# Designing a Minibinder Against an AcrR Family Transcriptional Regulator

The target is an AcrR family transcriptional regulator from Bacillales; the sequence may be one domain of it.

Target sequence: MPDDRQTEIERLNMHRLSNAESSRLTRTCIESALIALMQEKELQDISITEIVNHAGVSRTAYYRHYKSKEEILQSVMKEIVRKVVKAMKLQTPVHNSYDYWLRLFTAVHQHAERVQLLLRANFGEAILNEVTRRMLAPVSDYDAVSSYSAYFWGGAVYGVLLAWMRNGLLQSPEEMASICFQLVKGLSELRQ

Starting minibinder, 64 residues: MSRVQRSLRRQLRRVERWYEENIEEVEELVDDEDVDEDDVDVMIRFLVFGVFLVLQKEFLKAVA

Folding the sequences together gives this model.
């Protein structure tokens, strides 16, 4: 006869894994549905009914996971950030500025469709403003120079990424990296 | 060294220290499919501070 305690432990573990897989699958379906609908219309024009019908999930399953459409986009953003950071494969310390640029643009390019969608929803601009203020506080002094340097560098990179995305990625990641690398190096050479 | 340059150098040193203290956590977080808001904040810091390392550091070299 099987050990009843062992069998119960195994059954509970299988149940937990199955629930986690089902929950993850449901979230993925909802996220993919919203992404697909946003190819054609603005977030505010998309109904919950459209989302659940595209996702093939019940309205009850939807509300188990999300309180709002904005929450779905936040979940998509979290996953994109993770994937971009993972794709960059950065080692510490960052030794080569050209290599950093190349890794950044290559990683963003790999996920461009979803990055462009987040930018259309104004997620990138809102994130840049709040992140700059909040994320850089530990490394900023209480002086104006240190406060504005964060906006200066972050804004410059955001502006370049936004333009590239709006242009339809006409330049390769290598071209983008060369441009950013040369702009900074060009300034030091002109200073003479 | 100007007041601007000293402030930027102090900020850069704090960014470098942050990388040394947090890179292993970032490497673990990127393999976790279930990230929360605090985990995302760490990963965004990683990206933004990387910008500082390549831009601010290069700027400070240029004005030295």
């Amino acid at each position: 006869m099987p050990d009843d305690r062992q069998t119960e432990i195994e059954r509970l573990n299988m149940h937990r894994l199955s629930n986690a897989e089902s929950s993850r699958l449901t979230r993925t379906c909802i996220e993919s549905a919203l992404i697909a609908l946003m190819q054609e219309k603005e977030l505010q024009d998309i109904s919950i009914t459209e989302i659940v019908n595209h996702a093939g999930v019940s309205r009850t399953a939807y509300y188990r996971h999300y309180k709002s459409k904005e929450e779905i986009l936040q979940s998509v953003m979290k996953e994109i950030v993770r994937k971009v950071v993972k794709a960059m494969k950065l080692q510490t310390p960052v030794h080569n500025s050209y290599d950093y640029w190349l890794r950044l643009f290559t990683a963003v390019h790999q996920h461009a469709e979803r990055v462009q969608l987040l930018l259309r929803a104004n997620f990138g601009e809102a994130i840049l403003n709040e992140v700059t203020r909040r994320m850089l506080a530990p490394v900023s002094d209480y002086d104006a120079v240190s406060s504005y340097s964060a906006y200066f560098w972050g804004g410059a990179v955001y502006g370049v990424l936004l333009a590239w995305m709006r242009n339809g990625l006409l330049q390769s990641p290598e071209e983008m990296a060369s441009i950013c690398f040369q702009l900074v190096k060009g300034l030091s050479e002109l200073r003479q | 060294m100007s007041r601007v340059q000293r402030s930027l150098r102090r900020q850069l040193r704090r960014v470098e220290r942050w990388y040394e203290e947090n890179i292993e956590e970032v490497e673990e977080l990127v393999d976790d499919e279930d990230v929360d808001e605090d985990d995302v904040d760490v990963m965004i810091r990683f990206l933004v501070f990387g910008v500082f390392l390549v831009l601010q550091k290069e700027f400070l070299k240029a004005v030295a």

None of these binders was made or tested in a laboratory: the structures are computed, and every statement about binding is a prediction.

## F49G

F49G replaced Phe49, in the binder's second helix, with glycine. The affinity of this design, set against the starting binder, was predicted to come out behind. Phe49 had packed on the target's Leu136 and Val139, and Gly49 made no steady contact with the target. The likely reason is the loss of a large nonpolar side chain from a nonpolar patch. The starting binder remained the current lead.

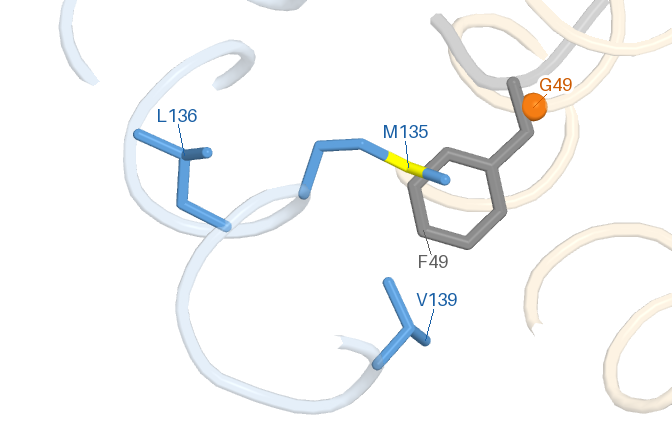
F49G near the target's Met135, Leu136 and Val139, with the old side chain in gray, the new one in orange and the target in blue. The close-ups each come from a single predicted structure, whose polar contacts are dashed; the text counts only contacts that most of the models share.

## L29H and V63S

This design carried two mutations: L29H in helix 1 and V63S near the end of helix 2. Taken together, they were predicted to bind the target less tightly than the current lead. Residue 29 only grazed the target's Arg82 before and after. At position 63, the binder's backbone had hydrogen-bonded to the target's Arg191; with serine, the side chain did so instead. Elsewhere, Gln11 lost its contacts with the target's Val139 and Ser140. Both mutations put polar groups where nonpolar ones had been, which may have cost something, but the pair cannot be separated. The lead stayed unchanged.

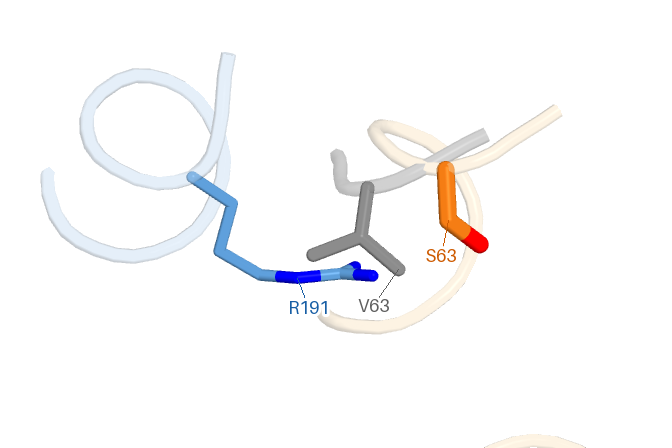
V63S beside the target's Arg191.

## Q56L and E58Y

Both mutations sat late in helix 2. The binder with Q56L and E58Y was predicted to bind the target far less avidly than the current lead. Gln56 had hydrogen-bonded to the target's Trp153 and packed against it, while Glu58 had packed on Val184. The variant's placement on the target was too uncertain for its new contacts to be read. One plausible factor is that leucine cannot form the hydrogen bond that glutamine made, though E58Y may have contributed as much. The lead was kept.

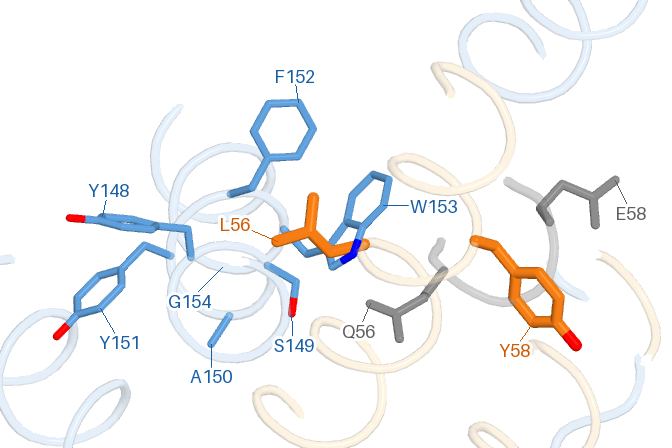
E58Y and Q56L near the target's Trp153 and its neighbors, with the variant laid onto the earlier design's pose.

## R10H

R10H changed a residue in helix 1. Edited this way, the binder was predicted to hold the target about as strongly as before. Arg10 had formed a salt bridge with the target's Asp141; His10 hydrogen-bonded to that same aspartate and packed on it. Histidine is also polar and can pair with an acid, which probably explains why little changed. The mutation was not carried forward.

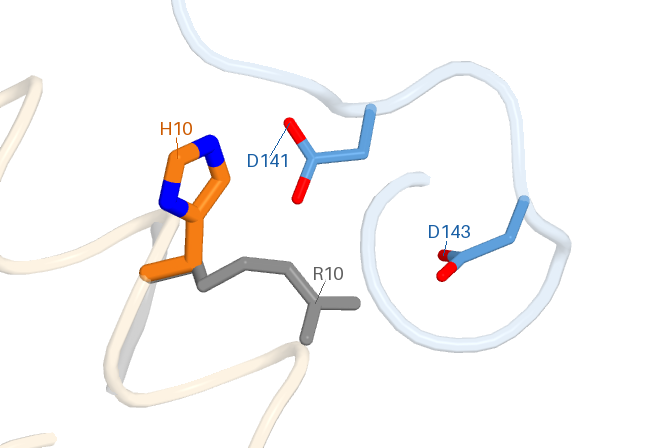
R10H facing the target's Asp141 and Asp143.

## Q11Y

Q11Y placed an aromatic ring in helix 1, one position along. By prediction, this variant was a weaker binder of the target than the current lead. Gln11 had packed on the target's Val139 and Ser146 and hydrogen-bonded to Ser140, to Ser149 and to the backbone of Ser146. Tyr11 still packed on Ser146, but its one hydrogen bond went to the backbone of Met135. Tyrosine's bulk and single hydroxyl were probably a poor substitute for glutamine's amide in this serine-rich spot. The lead stayed as it was.

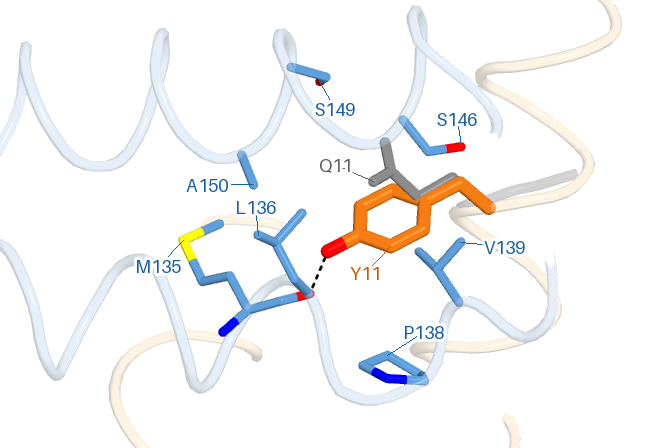
Q11Y among target residues including Met135, Val139, Ser146 and Ser149.

## F52G

F52G removed an aromatic side chain from the middle of helix 2. In the predictions, it appeared to compromise binding. Phe52 had packed on the target's Leu136, Ala150 and Trp153, whereas Gly52 kept no steady contact. New packing by Asp41 and Val48, on the target's Arg134 and Met135, did not make up for it. The loss of a large nonpolar surface is the simplest explanation. The lead did not change.

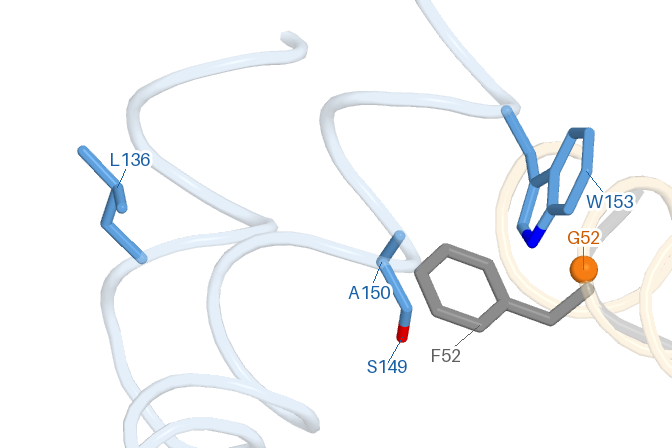
F52G near the target's Leu136, Ser149, Ala150 and Trp153.

## V4T and L53I

This design combined V4T, near the start of helix 1, with L53I in helix 2. Its affinity, set against the current lead, was predicted to come out ahead. The direct contacts hardly moved: residue 4 packed on the target's Val145 before and after, and residue 53 only brushed Val94 in both designs. Elsewhere, Leu8 gained packing on Ser146 and Glu58 gained a hydrogen bond to Ser188, while Phe46, Val48 and Val51 each lost a contact. These changes do not clearly account for the gain, nor do they show which mutation mattered. Both were carried forward in the new lead.

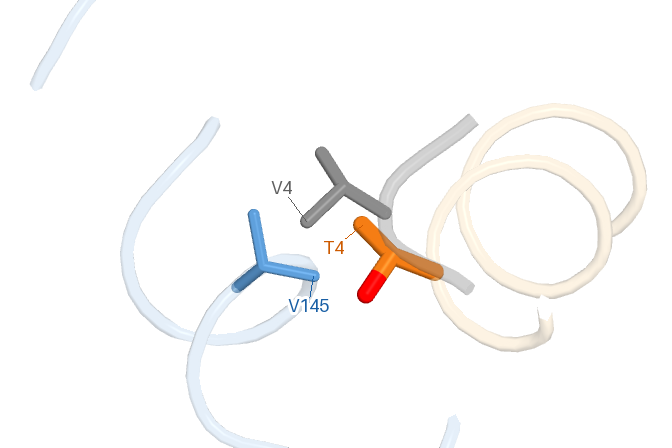
V4T beside the target's Val145.

## F49V and V54P

Two positions in helix 2 changed together, F49V and V54P. Taken as a pair, they were predicted to bind the target much less tightly than the current lead. Phe49 now packed on the target's Met135 and Leu136, and Val54 on Ser97, Tyr100 and Trp101. No reliable set of new contacts emerged. Proline tends to disrupt a helix, so V54P is a reasonable suspect, but F49V was never tried alone. The lead stayed in place.

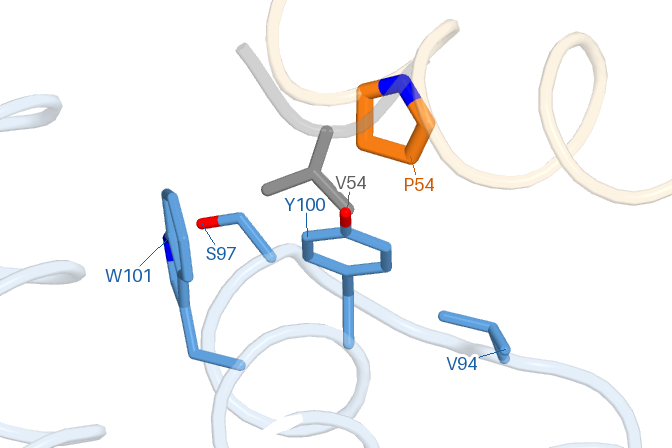
V54P near the target's Val94, Ser97, Tyr100 and Trp101.

## V54I

V54I made a smaller change at the same helix 2 position. The binder with this mutation was predicted to bind the target more avidly than the current lead. Val54 had packed on the target's Ser97, Tyr100 and Trp101; Ile54 kept the first two, lost Trp101 and picked up Val94. Ile44 also gained packing on Met135. Isoleucine is slightly larger and still nonpolar, which probably suited this mostly nonpolar pocket. V54I joined the new lead.

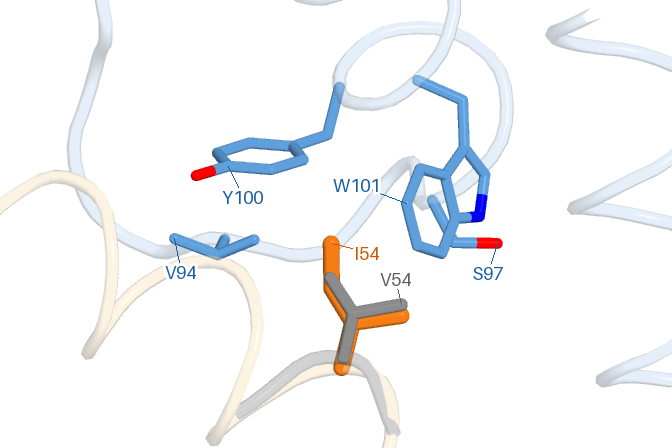
V54I near the target's Val94, Ser97, Tyr100 and Trp101.

## I23T

I23T altered a residue in helix 1. Edited this way, the binder was predicted to hold the target less strongly. Ile23 had packed on the target's Leu90, and Thr23 scarcely reached it. Leu47, in helix 2, also lost its packing on Val85. Threonine is smaller and more polar than isoleucine, so it was probably a weaker partner for leucine. The lead was retained.

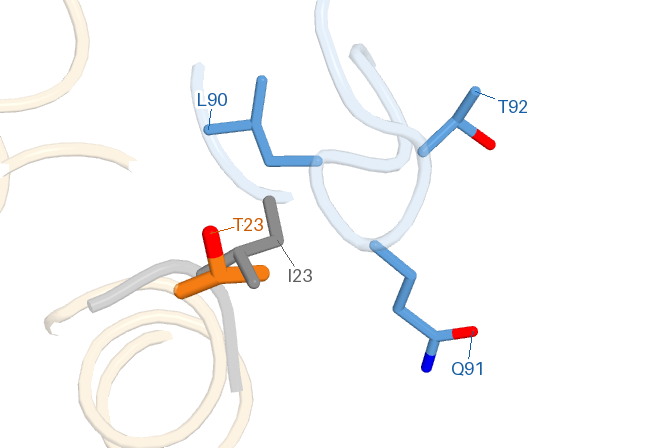
I23T near the target's Leu90, Gln91 and Thr92.

## R10N and Y19T

Both of these mutations, R10N and Y19T, fell in helix 1. By prediction, the double variant was a far weaker binder of the target than the current lead. Arg10 had held a salt bridge with the target's Asp141, and Tyr19 had packed on Thr92 and Val94. The variant could not be placed with confidence. Asparagine has no charge to offer an aspartate, and threonine lacks tyrosine's ring; either loss, or both, may have counted. The lead was unchanged.

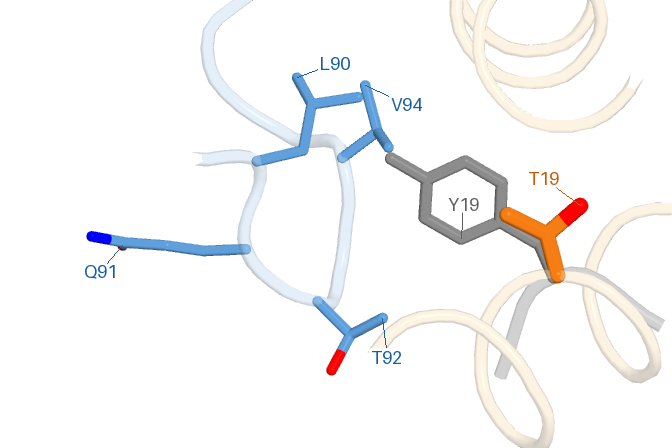
Y19T near the target's Leu90, Gln91, Thr92 and Val94, with the variant laid onto the earlier design's pose.

## L29D and E37Y

L29D changed helix 1 and E37Y the start of helix 2. In the predictions, the pair appeared to compromise binding severely. Leu29 had only grazed the target's Arg82, while Glu37 had packed on Lys78; neither replacement made a steady contact. Nearby, Val30 lost its backbone hydrogen bond to Arg82, and Asp31 lost its salt bridge with Lys86. Tyrosine lacks the negative charge that suited Lys78, which may be part of the story, but the two mutations were not separated. The lead stayed.

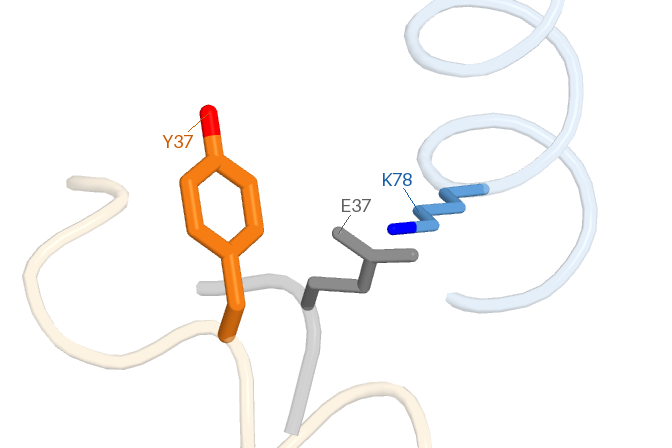
E37Y near the target's Lys78.

## E33Q

E33Q changed a residue in the loop between the helices. The affinity of this design, set against the current lead, was predicted to fall far behind. Glu33 made only slight contact with the target's Arg82 in the lead, although in the starting design it had formed a salt bridge with Arg24. The variant's pose was not dependable. Glutamine removed a negative charge from a region rich in target arginines and lysines, a plausible cost, but so slight a contact does not explain so large a drop. The lead was kept.

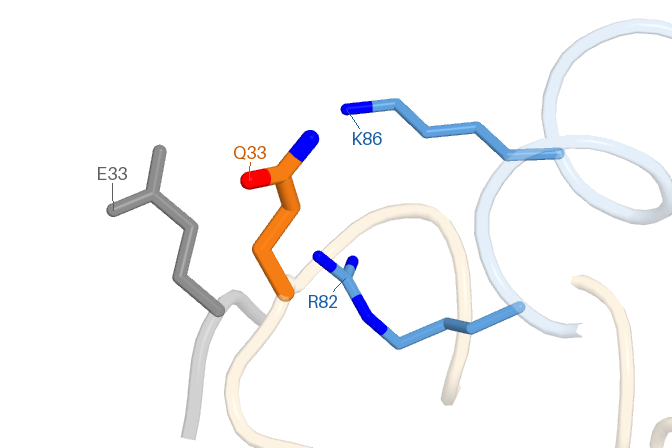
E33Q near the target's Arg82 and Lys86.

## D32S and E37D

This pair joined D32S, in the loop, to E37D at the start of helix 2. Together, they were predicted to bind the target about as tightly as the current lead. Residue 32 lightly touched the target's Arg82 in both designs. Glu37 had packed on Lys78, and Asp37 formed a salt bridge with it. Keeping the acid probably helped to preserve this spot. Ile44 and Leu47 each lost a contact, and Glu58 gained one with Asn96. Neither mutation was carried forward.

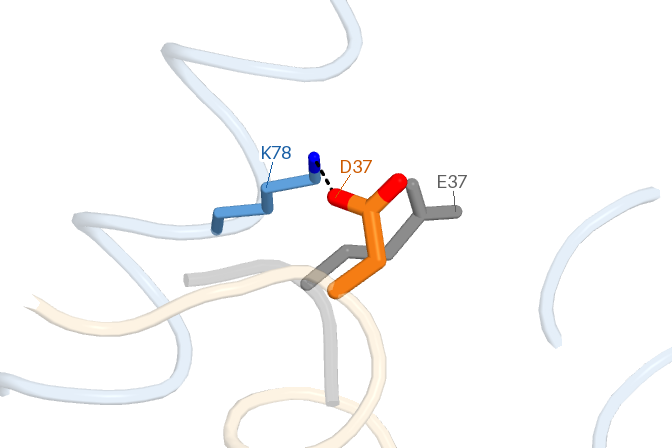
E37D near the target's Lys78.

## D41N and Q56F

Both mutations, D41N and Q56F, were in helix 2. The binder carrying them was predicted to bind the target far less avidly than the current lead. Asp41 had formed a salt bridge with the target's Arg134, and Gln56 had hydrogen-bonded to Trp153. The new contacts could not be read reliably. Asparagine has no charge and phenylalanine's side chain cannot hydrogen-bond as glutamine's does, so either change could have hurt. The lead remained.

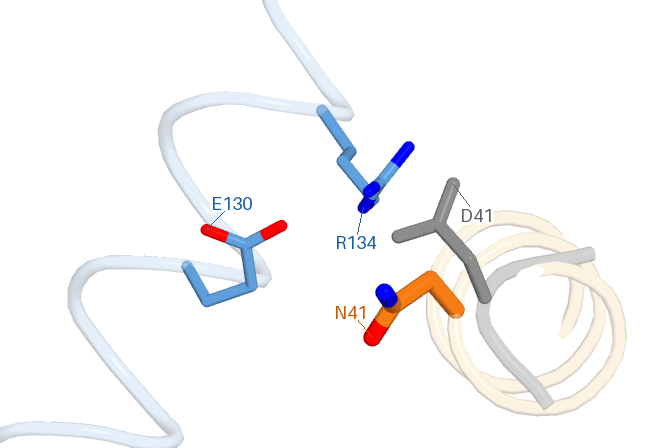
D41N near the target's Glu130 and Arg134.

## F49G in the Later Lead

F49G was now made in a binder that already carried V4T, L53I and V54I. Edited this way, the binder was predicted to hold the target more strongly. In this lead, Phe49 packed only on the target's Met135, and Gly49 barely reached it. Ser7 gained a hydrogen bond to Ser146, Tyr19 packed on Leu90 and Val40 on Met77, while Arg14 lost its salt bridge with Asp141. Phe49 had less to lose here than in the starting design, which may explain part of the reversal, but the contacts do not settle it. F49G entered the new lead.

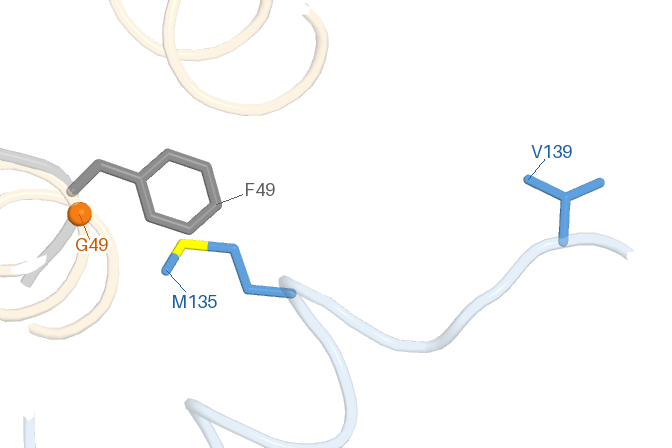
F49G near the target's Met135 and Val139.

## V42T

V42T changed a helix 2 residue that made no steady contact with the target, before or after. By prediction, the variant was a far weaker binder than the current lead. Contacts disappeared in helix 1: Gln11 with the target's Ser149, Tyr19 with Val94, and Glu20 with Thr92. Threonine is more polar than valine, but the contacts do not show why a residue away from the target had so large an effect. The lead stood.

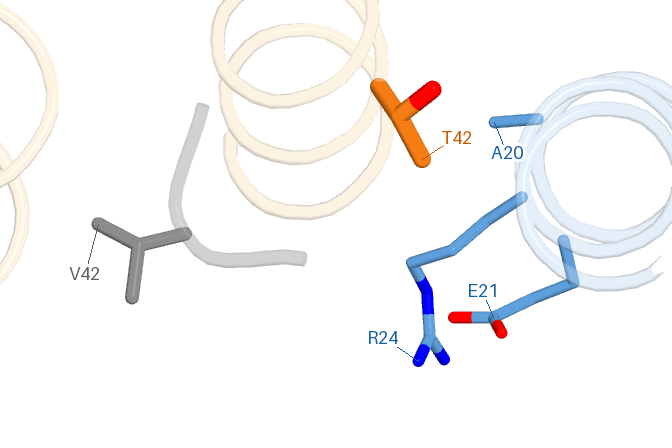
V42T near the target's Ala20, Glu21 and Arg24, with the old binder laid onto the new pose.

## The Final Design

The best design overall carried V4T, F49G, L53I and V54I, and was predicted to bind far more strongly than the starting binder.

Final sequence: MSRTQRSLRRQLRRVERWYEENIEEVEELVDDEDVDEDDVDVMIRFLVGGVFIILQKEFLKAVA

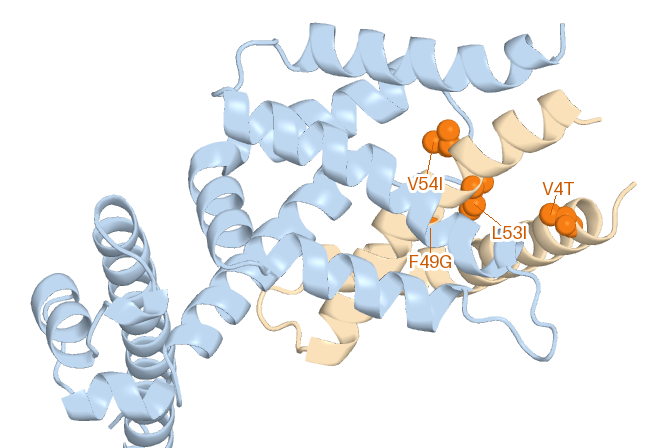
The whole final complex, with the target in pale blue, the binder in pale orange and the side chains that differ from the start as orange spheres.

## What This Target Wants from a Binder

The predictions favored a nonpolar face on helix 2. Position 52 wanted a large aromatic side chain against the target's Ala150 and Trp153, and position 54 favored isoleucine near Val94 and Tyr100. In helix 1, position 23 needed a nonpolar side chain for Leu90. Position 49 depended on its surroundings: glycine hurt the starting design but helped the later one.

Polar positions were more specific. Gln11 suited the serines at 146 and 149 better than tyrosine did. Gln56 served Trp153, and both designs that replaced it fell far behind, though each carried a second mutation. At position 10, arginine and histidine were about equal opposite Asp141.

Acids suited the target's basic residues: Asp41 faced Arg134, Asp31 faced Lys86, and either acid at position 37 could meet Lys78. Glu33 was also best kept, even though its contact was slight.

The predictions advised against trimming Phe52, making position 23 polar, or neutralizing Glu33. They also advised against V42T, a reminder that a residue without target contacts can still matter. Proline at 54, the loss of Tyr19 and the loss of Asp41's charge were suspect too, but each was tried only alongside another mutation.